# Side-chain replacements in a minibinder against a bacterial NO VEIN domain protein

The target was the bacterial Protein NO VEIN C-terminal domain-containing protein.

Target sequence: MEFKATKHQVARSAMPDAEAFNRMYLVKNVSRLRATYQIRLLAFKAVDKGIQLVLRVPETCVFDDSLIDLMKKCGKSVARENY

Starting binder sequence: DRALLEERLKGKSPRDQLRLTLMFETMEAMEDKLARRGISQREFAEQAFYMIDVLGISILTVMDMVDQIVKALSGDGDDDQ

Predicted starting complex, target first:
């Protein structure tokens, strides 16, 4: 696994928190999550590359309708993983 | 404006339709950032589709150009608008 660690600056424009093999990980320690620009761009890249974006969120995190809709469109390319 | 998107999806493969839809929705999500710079989201989207449909630039390349513009508009510390 190789994460090109960059400061908040790069992550702000759609860098995943980690990328290895056929997965990109984005970790959000939040109680609610919507389809932000960062998530939309990474979802596009996952679809384009044929890899998976994994959203790592607390078990209690609630996804807004925008994110649910995005995940429906992307199918297996975008997945949720609780922590 | 979904009518713009629907017109541009005609004749595209299902994979390209998904990629174009994701591109368009990403541009919609940045509407406020564009407006603060005097850029209409509709005109921005029309330019993206022109690059793809007329100039033959790949969807991925156009999406990379969109990302570079977002970086320029966002500045340091602003990544969730």
């Amino acid at each position: 696994m190789e994460f090109k660690a960059t400061k908040h600056q790069v992550a702000r424009s759609a860098m995943p928190d980690a990328e290895a093999f056929n997965r990109m990980y984005l970790v959000k320690n939040v109680s609610r999550l919507r389809a932000t620009y960062q998530i939309r761009l990474l979802a596009f890249k996952a679809v384009d590359k044929g890899i998976q974006l994994v959203l790592r969120v607390p078990e209690t995190c609630v996804f807004d309708d925008s994110l649910i809709d995005l995940m429906k469109k992307c199918g297996k390319s975008v997945a949720r993983e609780n922590y | 404006d979904r009518a713009l998107l629907e017109e541009r999806l005609k004749g595209k493969s299902p994979r390209d339709q998904l990629r174009l839809t994701l591109m368009f929705e990403t541009m919609e999500a940045m509407e406020d950032k564009l407006a603060r710079r005097g850029i209409s989201q509709r005109e921005f989207a029309e330019q993206a589709f022109y690059m793809i449909d007329v100039l033959g630039i790949s969807i991925l390349t156009v999406m990379d150009m969109v990302d570079q513009i977002v970086k320029a508009l966002s500045g340091d510390g602003d990544d969730d608008q």

All structures and binding outcomes described here were computed by a model, and none was measured experimentally.

## Arginine 15 to tyrosine and leucine 60 to serine

In the starting binder, Arg15 on helix 2 formed a salt bridge with target Asp48 and hydrogen bonded to its backbone, while Leu60 on helix 4 rested against the same aspartate. Together, the replacements were predicted to make binding far tighter, and the variant became the running best.

Tyr15 packed against target Val47 and hydrogen bonded to the backbone of Val47 and Asp48, while Ser60 hydrogen bonded to Asp48. A ring plausibly suited the valine, and a hydroxyl the carboxylate, although their contributions were not separated.

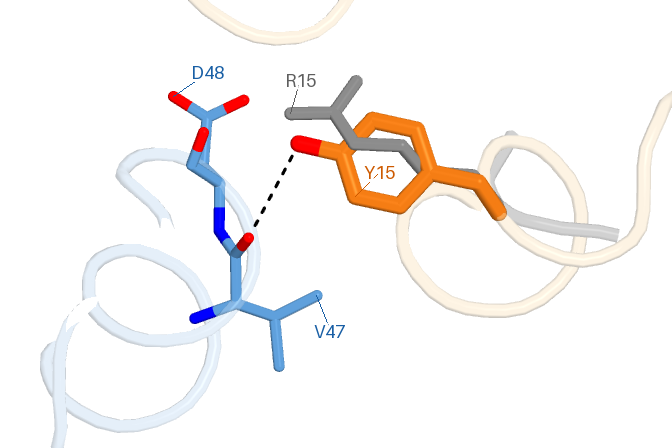
Arginine 15 to tyrosine beside target Val47 and Asp48, with the old side chain gray, the new one orange and target residues blue. In every panel, a dashed line is a polar contact in that particular model; some don't hold up in repeat predictions, and the text doesn't count them.

## Glutamine 41 to leucine

The binder's Gln41, on helix 3, had no stable contact with the target. The model expected binding to rise with leucine, which was carried forward. Leucine made no lasting contact either, but binder Met23 now met target Phe44, suggesting an indirect effect through helix packing.

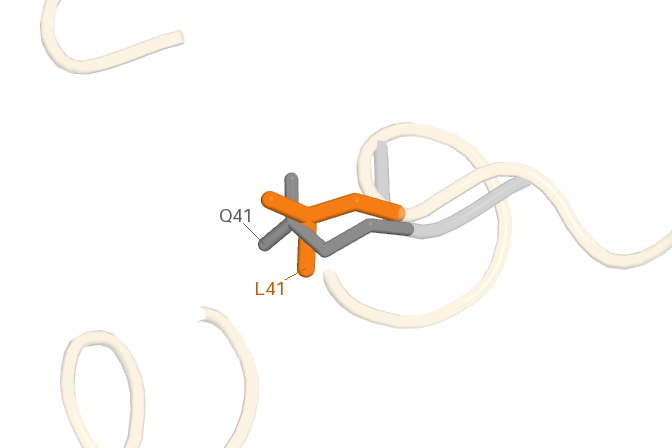
Glutamine 41 to leucine, with no target residue near enough to draw.

## Leucine 18 to tyrosine and leucine 22 to phenylalanine

On binder helix 2, Leu18 touched target Val47 and Lys73, and Leu22 touched target Phe44, Val47 and Cys74. Predicted engagement fell far below that of the running best. The binder could not be placed reliably, perhaps because the rings were too bulky for the space the leucines had filled.

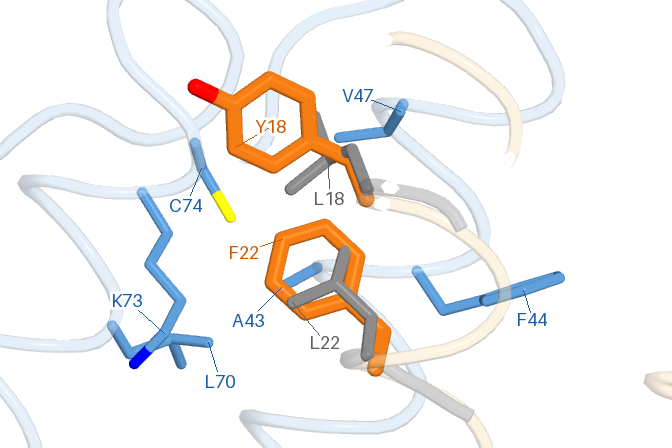
Leucine 18 to tyrosine and leucine 22 to phenylalanine, overlaid on the earlier pose near target Phe44, Val47, Lys73 and Cys74.

## Leucine 22 to proline, glutamate 25 to leucine and threonine 26 to isoleucine

Further along from the hydrophobic contacts of binder Leu22, Glu25 formed salt bridges with target Arg40 and Lys73, and Thr26 lay against target Tyr37 and Arg40. The variant was modelled to associate far less readily than the running best. No dependable pose emerged. Proline may have distorted helix 2, though the other replacements could have contributed.

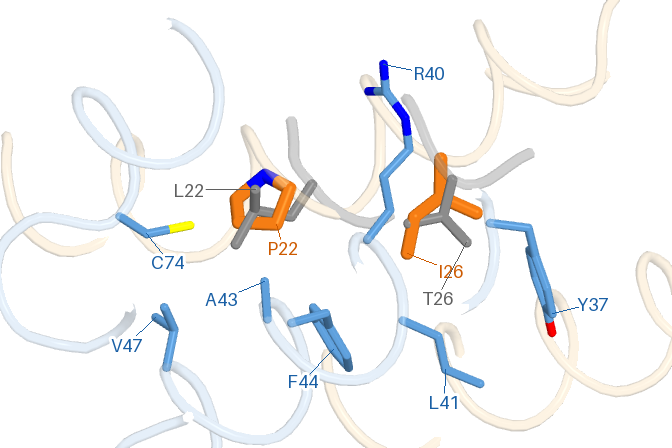
Leucine 22 to proline and threonine 26 to isoleucine near target Tyr37, Arg40 and Phe44.

## Leucine 18 to tryptophan

Binder Leu18, which contacted target Val47 and Lys73, was next replaced alone. Computed affinity was greatly diminished. The binder's placement was again uncertain, consistent with too little room for a large ring at this position.

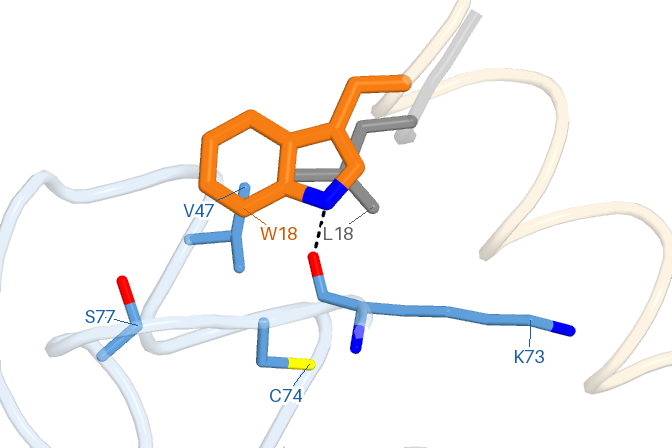
Leucine 18 to tryptophan among target Val47, Lys73, Cys74 and Ser77.

## Threonine 26 to leucine and aspartate 67 to isoleucine

Binder Thr26 touched target Tyr37 and Arg40, while Asp67, on helix 4, hydrogen bonded to Tyr37 and packed against target Leu41. The pair was predicted to loosen binding. Both new residues preserved the packing, but the hydrogen bond disappeared, and binder Met23 and Met63 lost target Phe44 and Leu41, respectively. Added hydrophobicity apparently did not compensate.

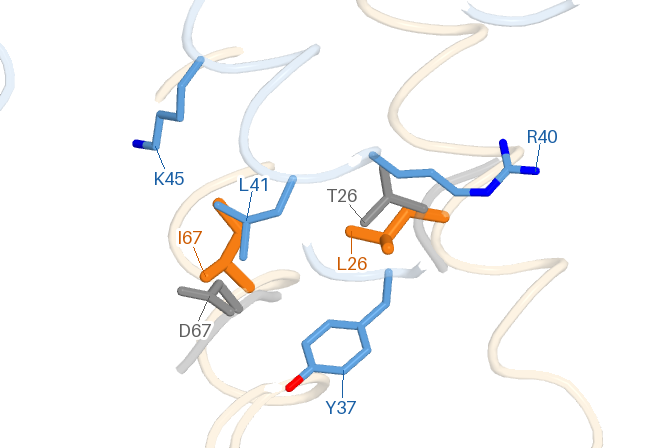
Threonine 26 to leucine and aspartate 67 to isoleucine near target Tyr37, Arg40 and Leu41.

## Tyrosine 15 to threonine and leucine 18 to methionine

Both binder residues touched target Val47, with Tyr15 also bonding to the target backbone and Leu18 reaching target Lys73. The model expected binding to fall sharply. In a shifted pose, Thr15 had no steady partner and Met18 retained only Val47. Threonine was probably too short to stand in for tyrosine.

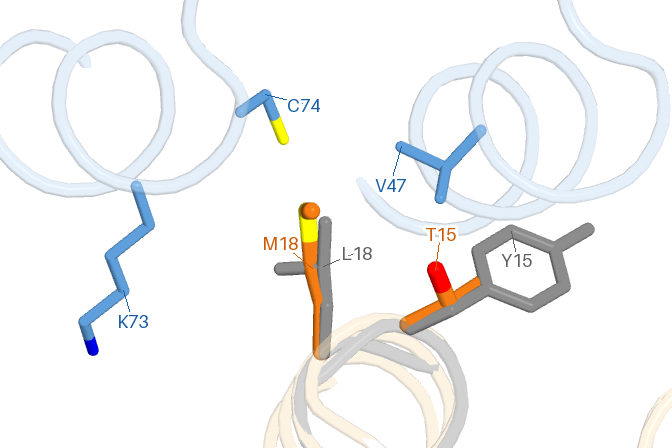
Tyrosine 15 to threonine and leucine 18 to methionine near target Val47, Lys73 and Cys74, with the old binder overlaid on the new pose.

## Glutamine 17 to arginine and isoleucine 52 to valine

Neither Gln17, on binder helix 2, nor Ile52, on helix 3, consistently touched the target. Predicted engagement was comparable to that of the running best, which was kept. The new residues also lacked stable target contacts, which likely explained the tolerance.

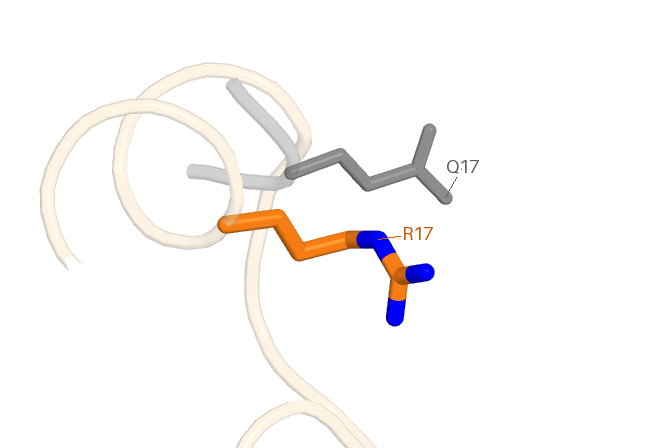
Glutamine 17 to arginine, with no target residue within drawing range.

## Tyrosine 15 to phenylalanine, leucine 22 to lysine and aspartate 79 to glutamate

In the binder, Tyr15 bonded to the target backbone, Leu22 occupied the target's Phe44 patch, and the loop residue Asp79 had no regular partner. This variant was modelled to associate far less readily and yielded no trustworthy pose. Burying a lysine charge was a likely cost, possibly compounded by removing the tyrosine hydroxyl.

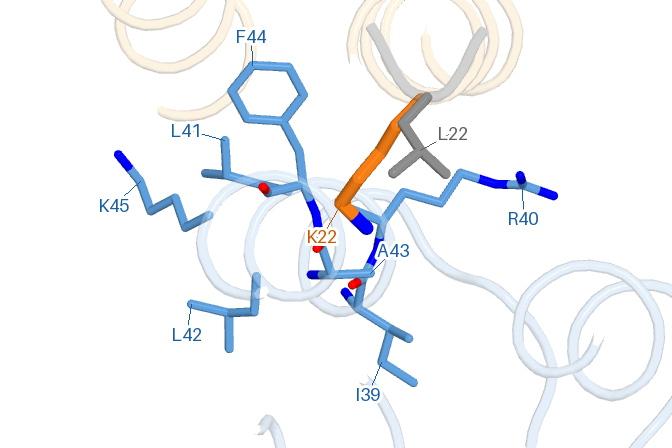
Leucine 22 to lysine, overlaid on the earlier pose near target Arg40, Ala43 and Phe44.

## Tyrosine 15 to aspartate

Binder Tyr15, the partner of target Val47 and Asp48, was then replaced alone. Computed affinity was diminished relative to the running best. Asp15 held no contact, and binder Met23 and Met63 lost packing. A short, negative side chain presumably could neither cover the valine nor comfortably approach Asp48.

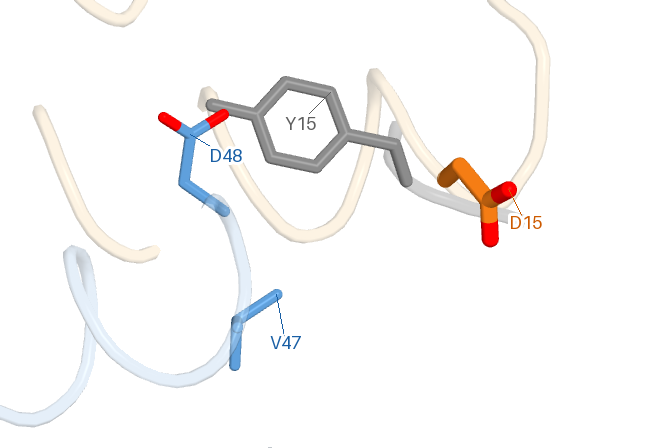
Tyrosine 15 to aspartate beside target Val47 and Asp48.

## Aspartate 67 to leucine

Binder Asp67 hydrogen bonded to target Tyr37 and touched target Leu41. Leucine was predicted to make binding much weaker. It kept the Leu41 contact but lost the bond, and the pose shifted: binder Thr26 left target Tyr37 and Arg40, while binder Lys33 met Tyr37. The hydrogen bond therefore appeared to help hold the binder in register.

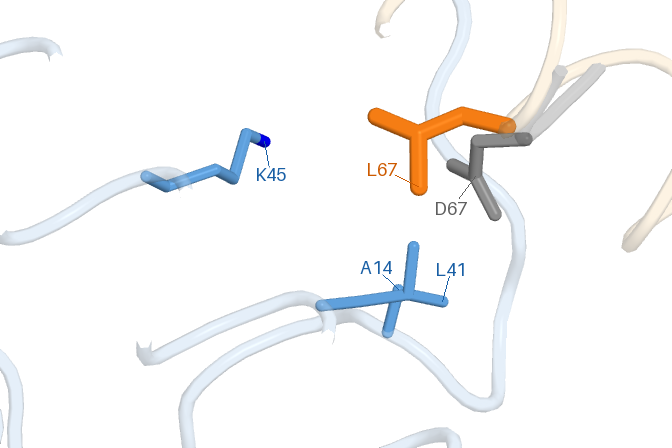
Aspartate 67 to leucine near target Leu41 and Lys45, with the old binder overlaid on the new pose.

## Arginine 19 to leucine and glutamate 25 to aspartate

Arg19, on binder helix 2, lay against target Phe44 and formed a salt bridge with Asp48, while binder Glu25 paired with target Arg40 and Lys73. The model expected binding to fall. Leu19 packed against target Phe44, Val47 and Asp48, and Asp25 reached only Lys73. Lost charge pairing may have outweighed the new packing.

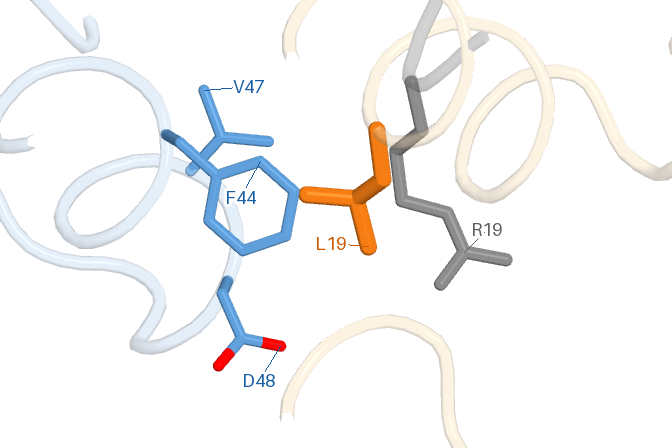
Arginine 19 to leucine beside target Phe44, Val47 and Asp48.

## Tyrosine 15 to arginine, arginine 19 to alanine and glutamine 68 to alanine

Binder Tyr15 and Arg19 both engaged target Asp48, whereas Gln68, on helix 4, had no steady target partner. Predicted engagement was greatly reduced. Arg15 only grazed Asp48, and Ala19 scarcely reached target Phe44, suggesting that this end of helix 2 had lost much of its grip.

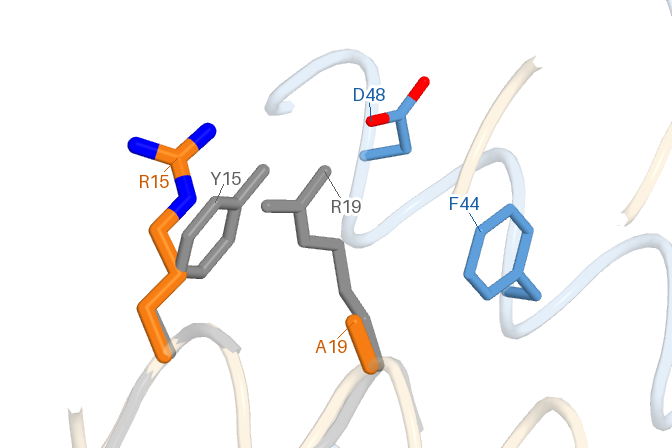
Tyrosine 15 to arginine and arginine 19 to alanine near target Phe44 and Asp48, with the old binder overlaid on the new pose.

## Isoleucine 59 to leucine and methionine 63 to tyrosine

On binder helix 4, Ile59 and Met63 both touched target Phe44, and Met63 also met target Leu41. The variant was modelled to associate far less readily. Those contacts survived, but binder Ser60 lost its bond to target Asp48, and binder Met23 left Phe44. The bulky tyrosine may have displaced the helix, though the contacts did not fully explain so large a decline.

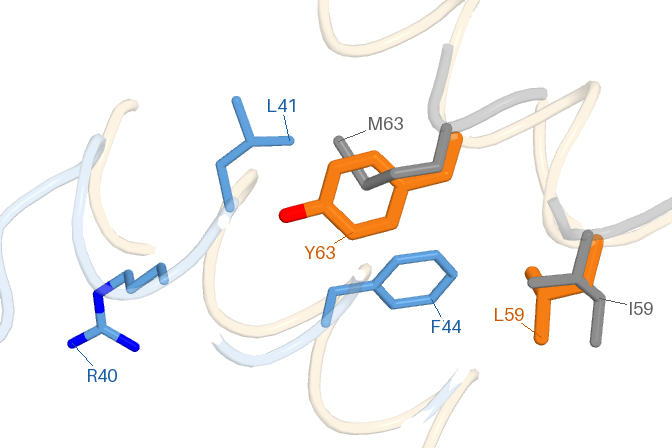
Isoleucine 59 to leucine and methionine 63 to tyrosine near target Arg40, Leu41 and Phe44.

## Serine 60 to aspartate and methionine 63 to valine

Binder Ser60 hydrogen bonded to target Asp48, and Met63 covered target Leu41 and Phe44. Computed affinity dropped far below that of the running best, with no reliable bound arrangement. Repulsion between the new aspartate and Asp48 was a plausible cause, although it was not isolated.

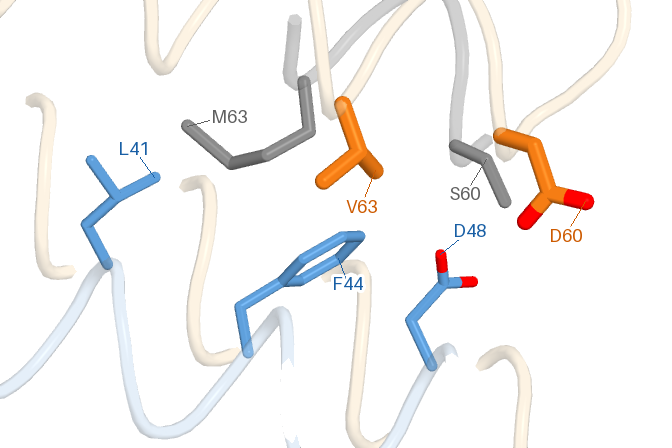
Serine 60 to aspartate and methionine 63 to valine, overlaid on the earlier pose near target Leu41, Phe44 and Asp48.

## Glutamate 25 to tryptophan, methionine 63 to valine and valine 70 to histidine

Binder Glu25 paired with target Arg40 and Lys73. On helix 4, Met63 touched target Leu41 and Phe44, and Val70 touched target Tyr37. The replacements were predicted to tighten binding, and all three entered the running best.

Trp25 packed against target Leu70 and Lys73, and its backbone hydrogen bonded to Arg40. Val63 retained Phe44, and His70 retained Tyr37. Elsewhere in the binder, Glu28 took up a salt bridge with Arg40, Ala29 packed against that arginine, and Leu22 reached target Ala43. Broader packing with a substitute charge pair may explain the gain, but no single replacement could be credited.

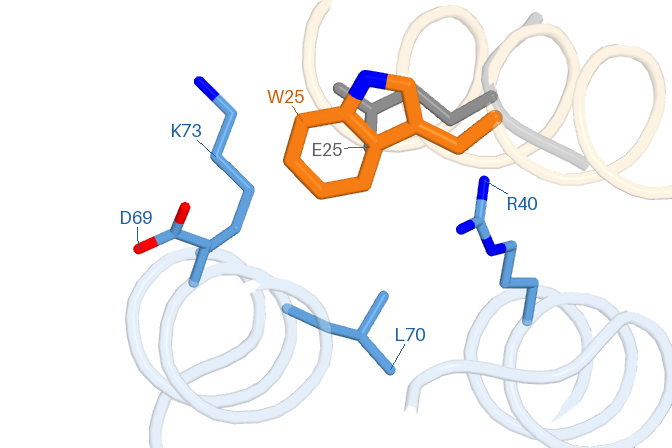
Glutamate 25 to tryptophan among target Arg40, Asp69, Leu70 and Lys73.

## Arginine 19 to lysine and isoleucine 59 to lysine

Binder Arg19 and Ile59 both touched target Phe44, and Arg19 also paired with target Asp48. The model expected binding to hold, and the running best was unchanged. The lysines preserved these contacts, probably because lysine combines a nonpolar stem with a positive tip. Binder Tyr15 and Ser60 lost hydrogen bonds to Asp48, while Thr26 gained one to the backbone of target Leu41.

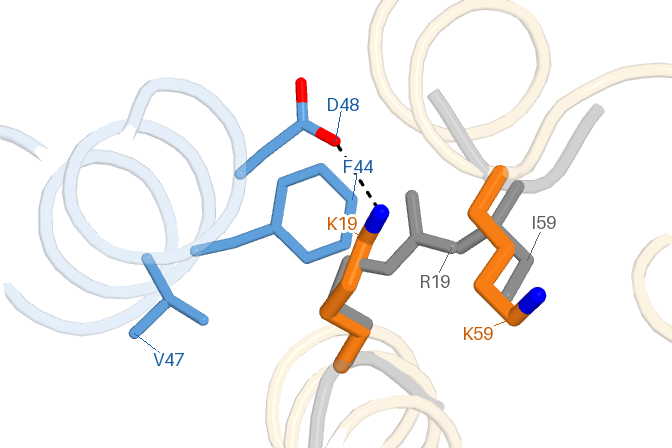
Arginine 19 to lysine and isoleucine 59 to lysine near target Phe44, Val47 and Asp48.

## Alanine 29 to tyrosine and aspartate 67 to phenylalanine

Ala29, on binder helix 2, sat against target Tyr37 and Arg40, and binder Asp67 bonded to Tyr37. Predicted engagement was sharply reduced. Tyr29 hydrogen bonded to target Arg34 and the Tyr37 backbone and packed against Thr36 and Tyr37, whereas Phe67 kept only target Leu41. The pose shifted, costing binder Leu22, Trp25 and Thr26 contacts. Added bulk and loss of the aspartate's bond may both have disturbed the register.

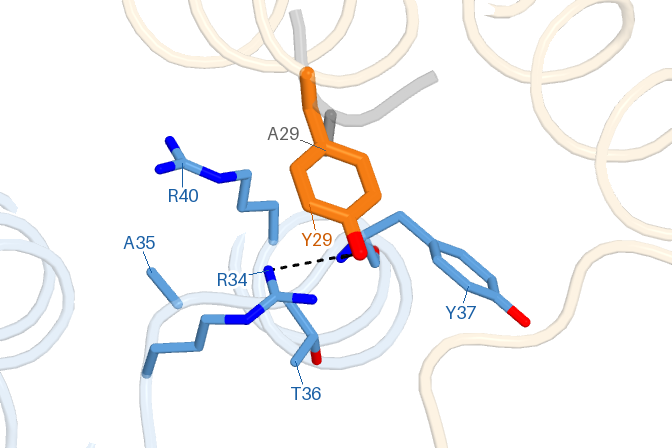
Alanine 29 to tyrosine near target Arg34, Thr36, Tyr37 and Arg40.

## The final design and the target's preferences

The best design overall combined arginine 15 to tyrosine, glutamate 25 to tryptophan, glutamine 41 to leucine, leucine 60 to serine, methionine 63 to valine and valine 70 to histidine. It was predicted to bind far better than the start, with a confidently modelled interface.

Final binder sequence: DRALLEERLKGKSPYDQLRLTLMFWTMEAMEDKLARRGISLREFAEQAFYMIDVLGISISTVVDMVDQIHKALSGDGDDDQ

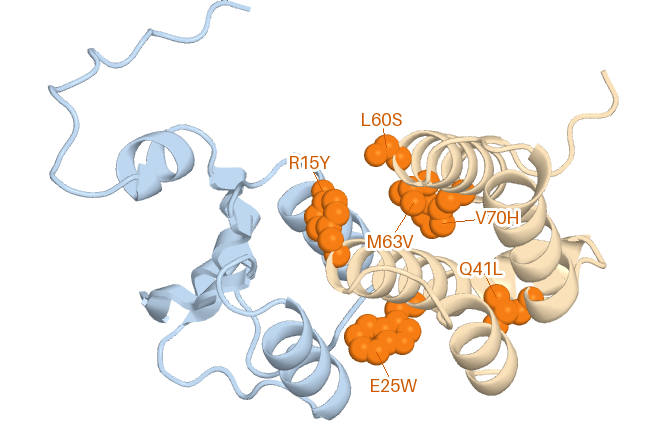
The final complex, with the target pale blue, the binder pale orange and side chains differing from the start as orange spheres.

Binder helices 2 and 4 carried the interface. The predictions favored leucines at binder positions 18 and 22, against the target patch around Phe44, Val47 and Cys74. Near target Asp48, they favored tyrosine at binder position 15, a long positive side chain at 19 and serine at 60. Aspartate was preferred at 67, where it bonded to target Tyr37. Tryptophan at 25, valine at 63 and histidine at 70 were favored as a group, and leucine at 41 helped without steady target contact.

The predictions disfavored short side chains at binder position 15, large rings at 18 and hydrophobic residues at 67. On the less certain evidence of combined replacements, they also argued against proline, lysine or phenylalanine at 22, loss of the charge at 19, a negative charge at 60, and tyrosine at 29 or 63.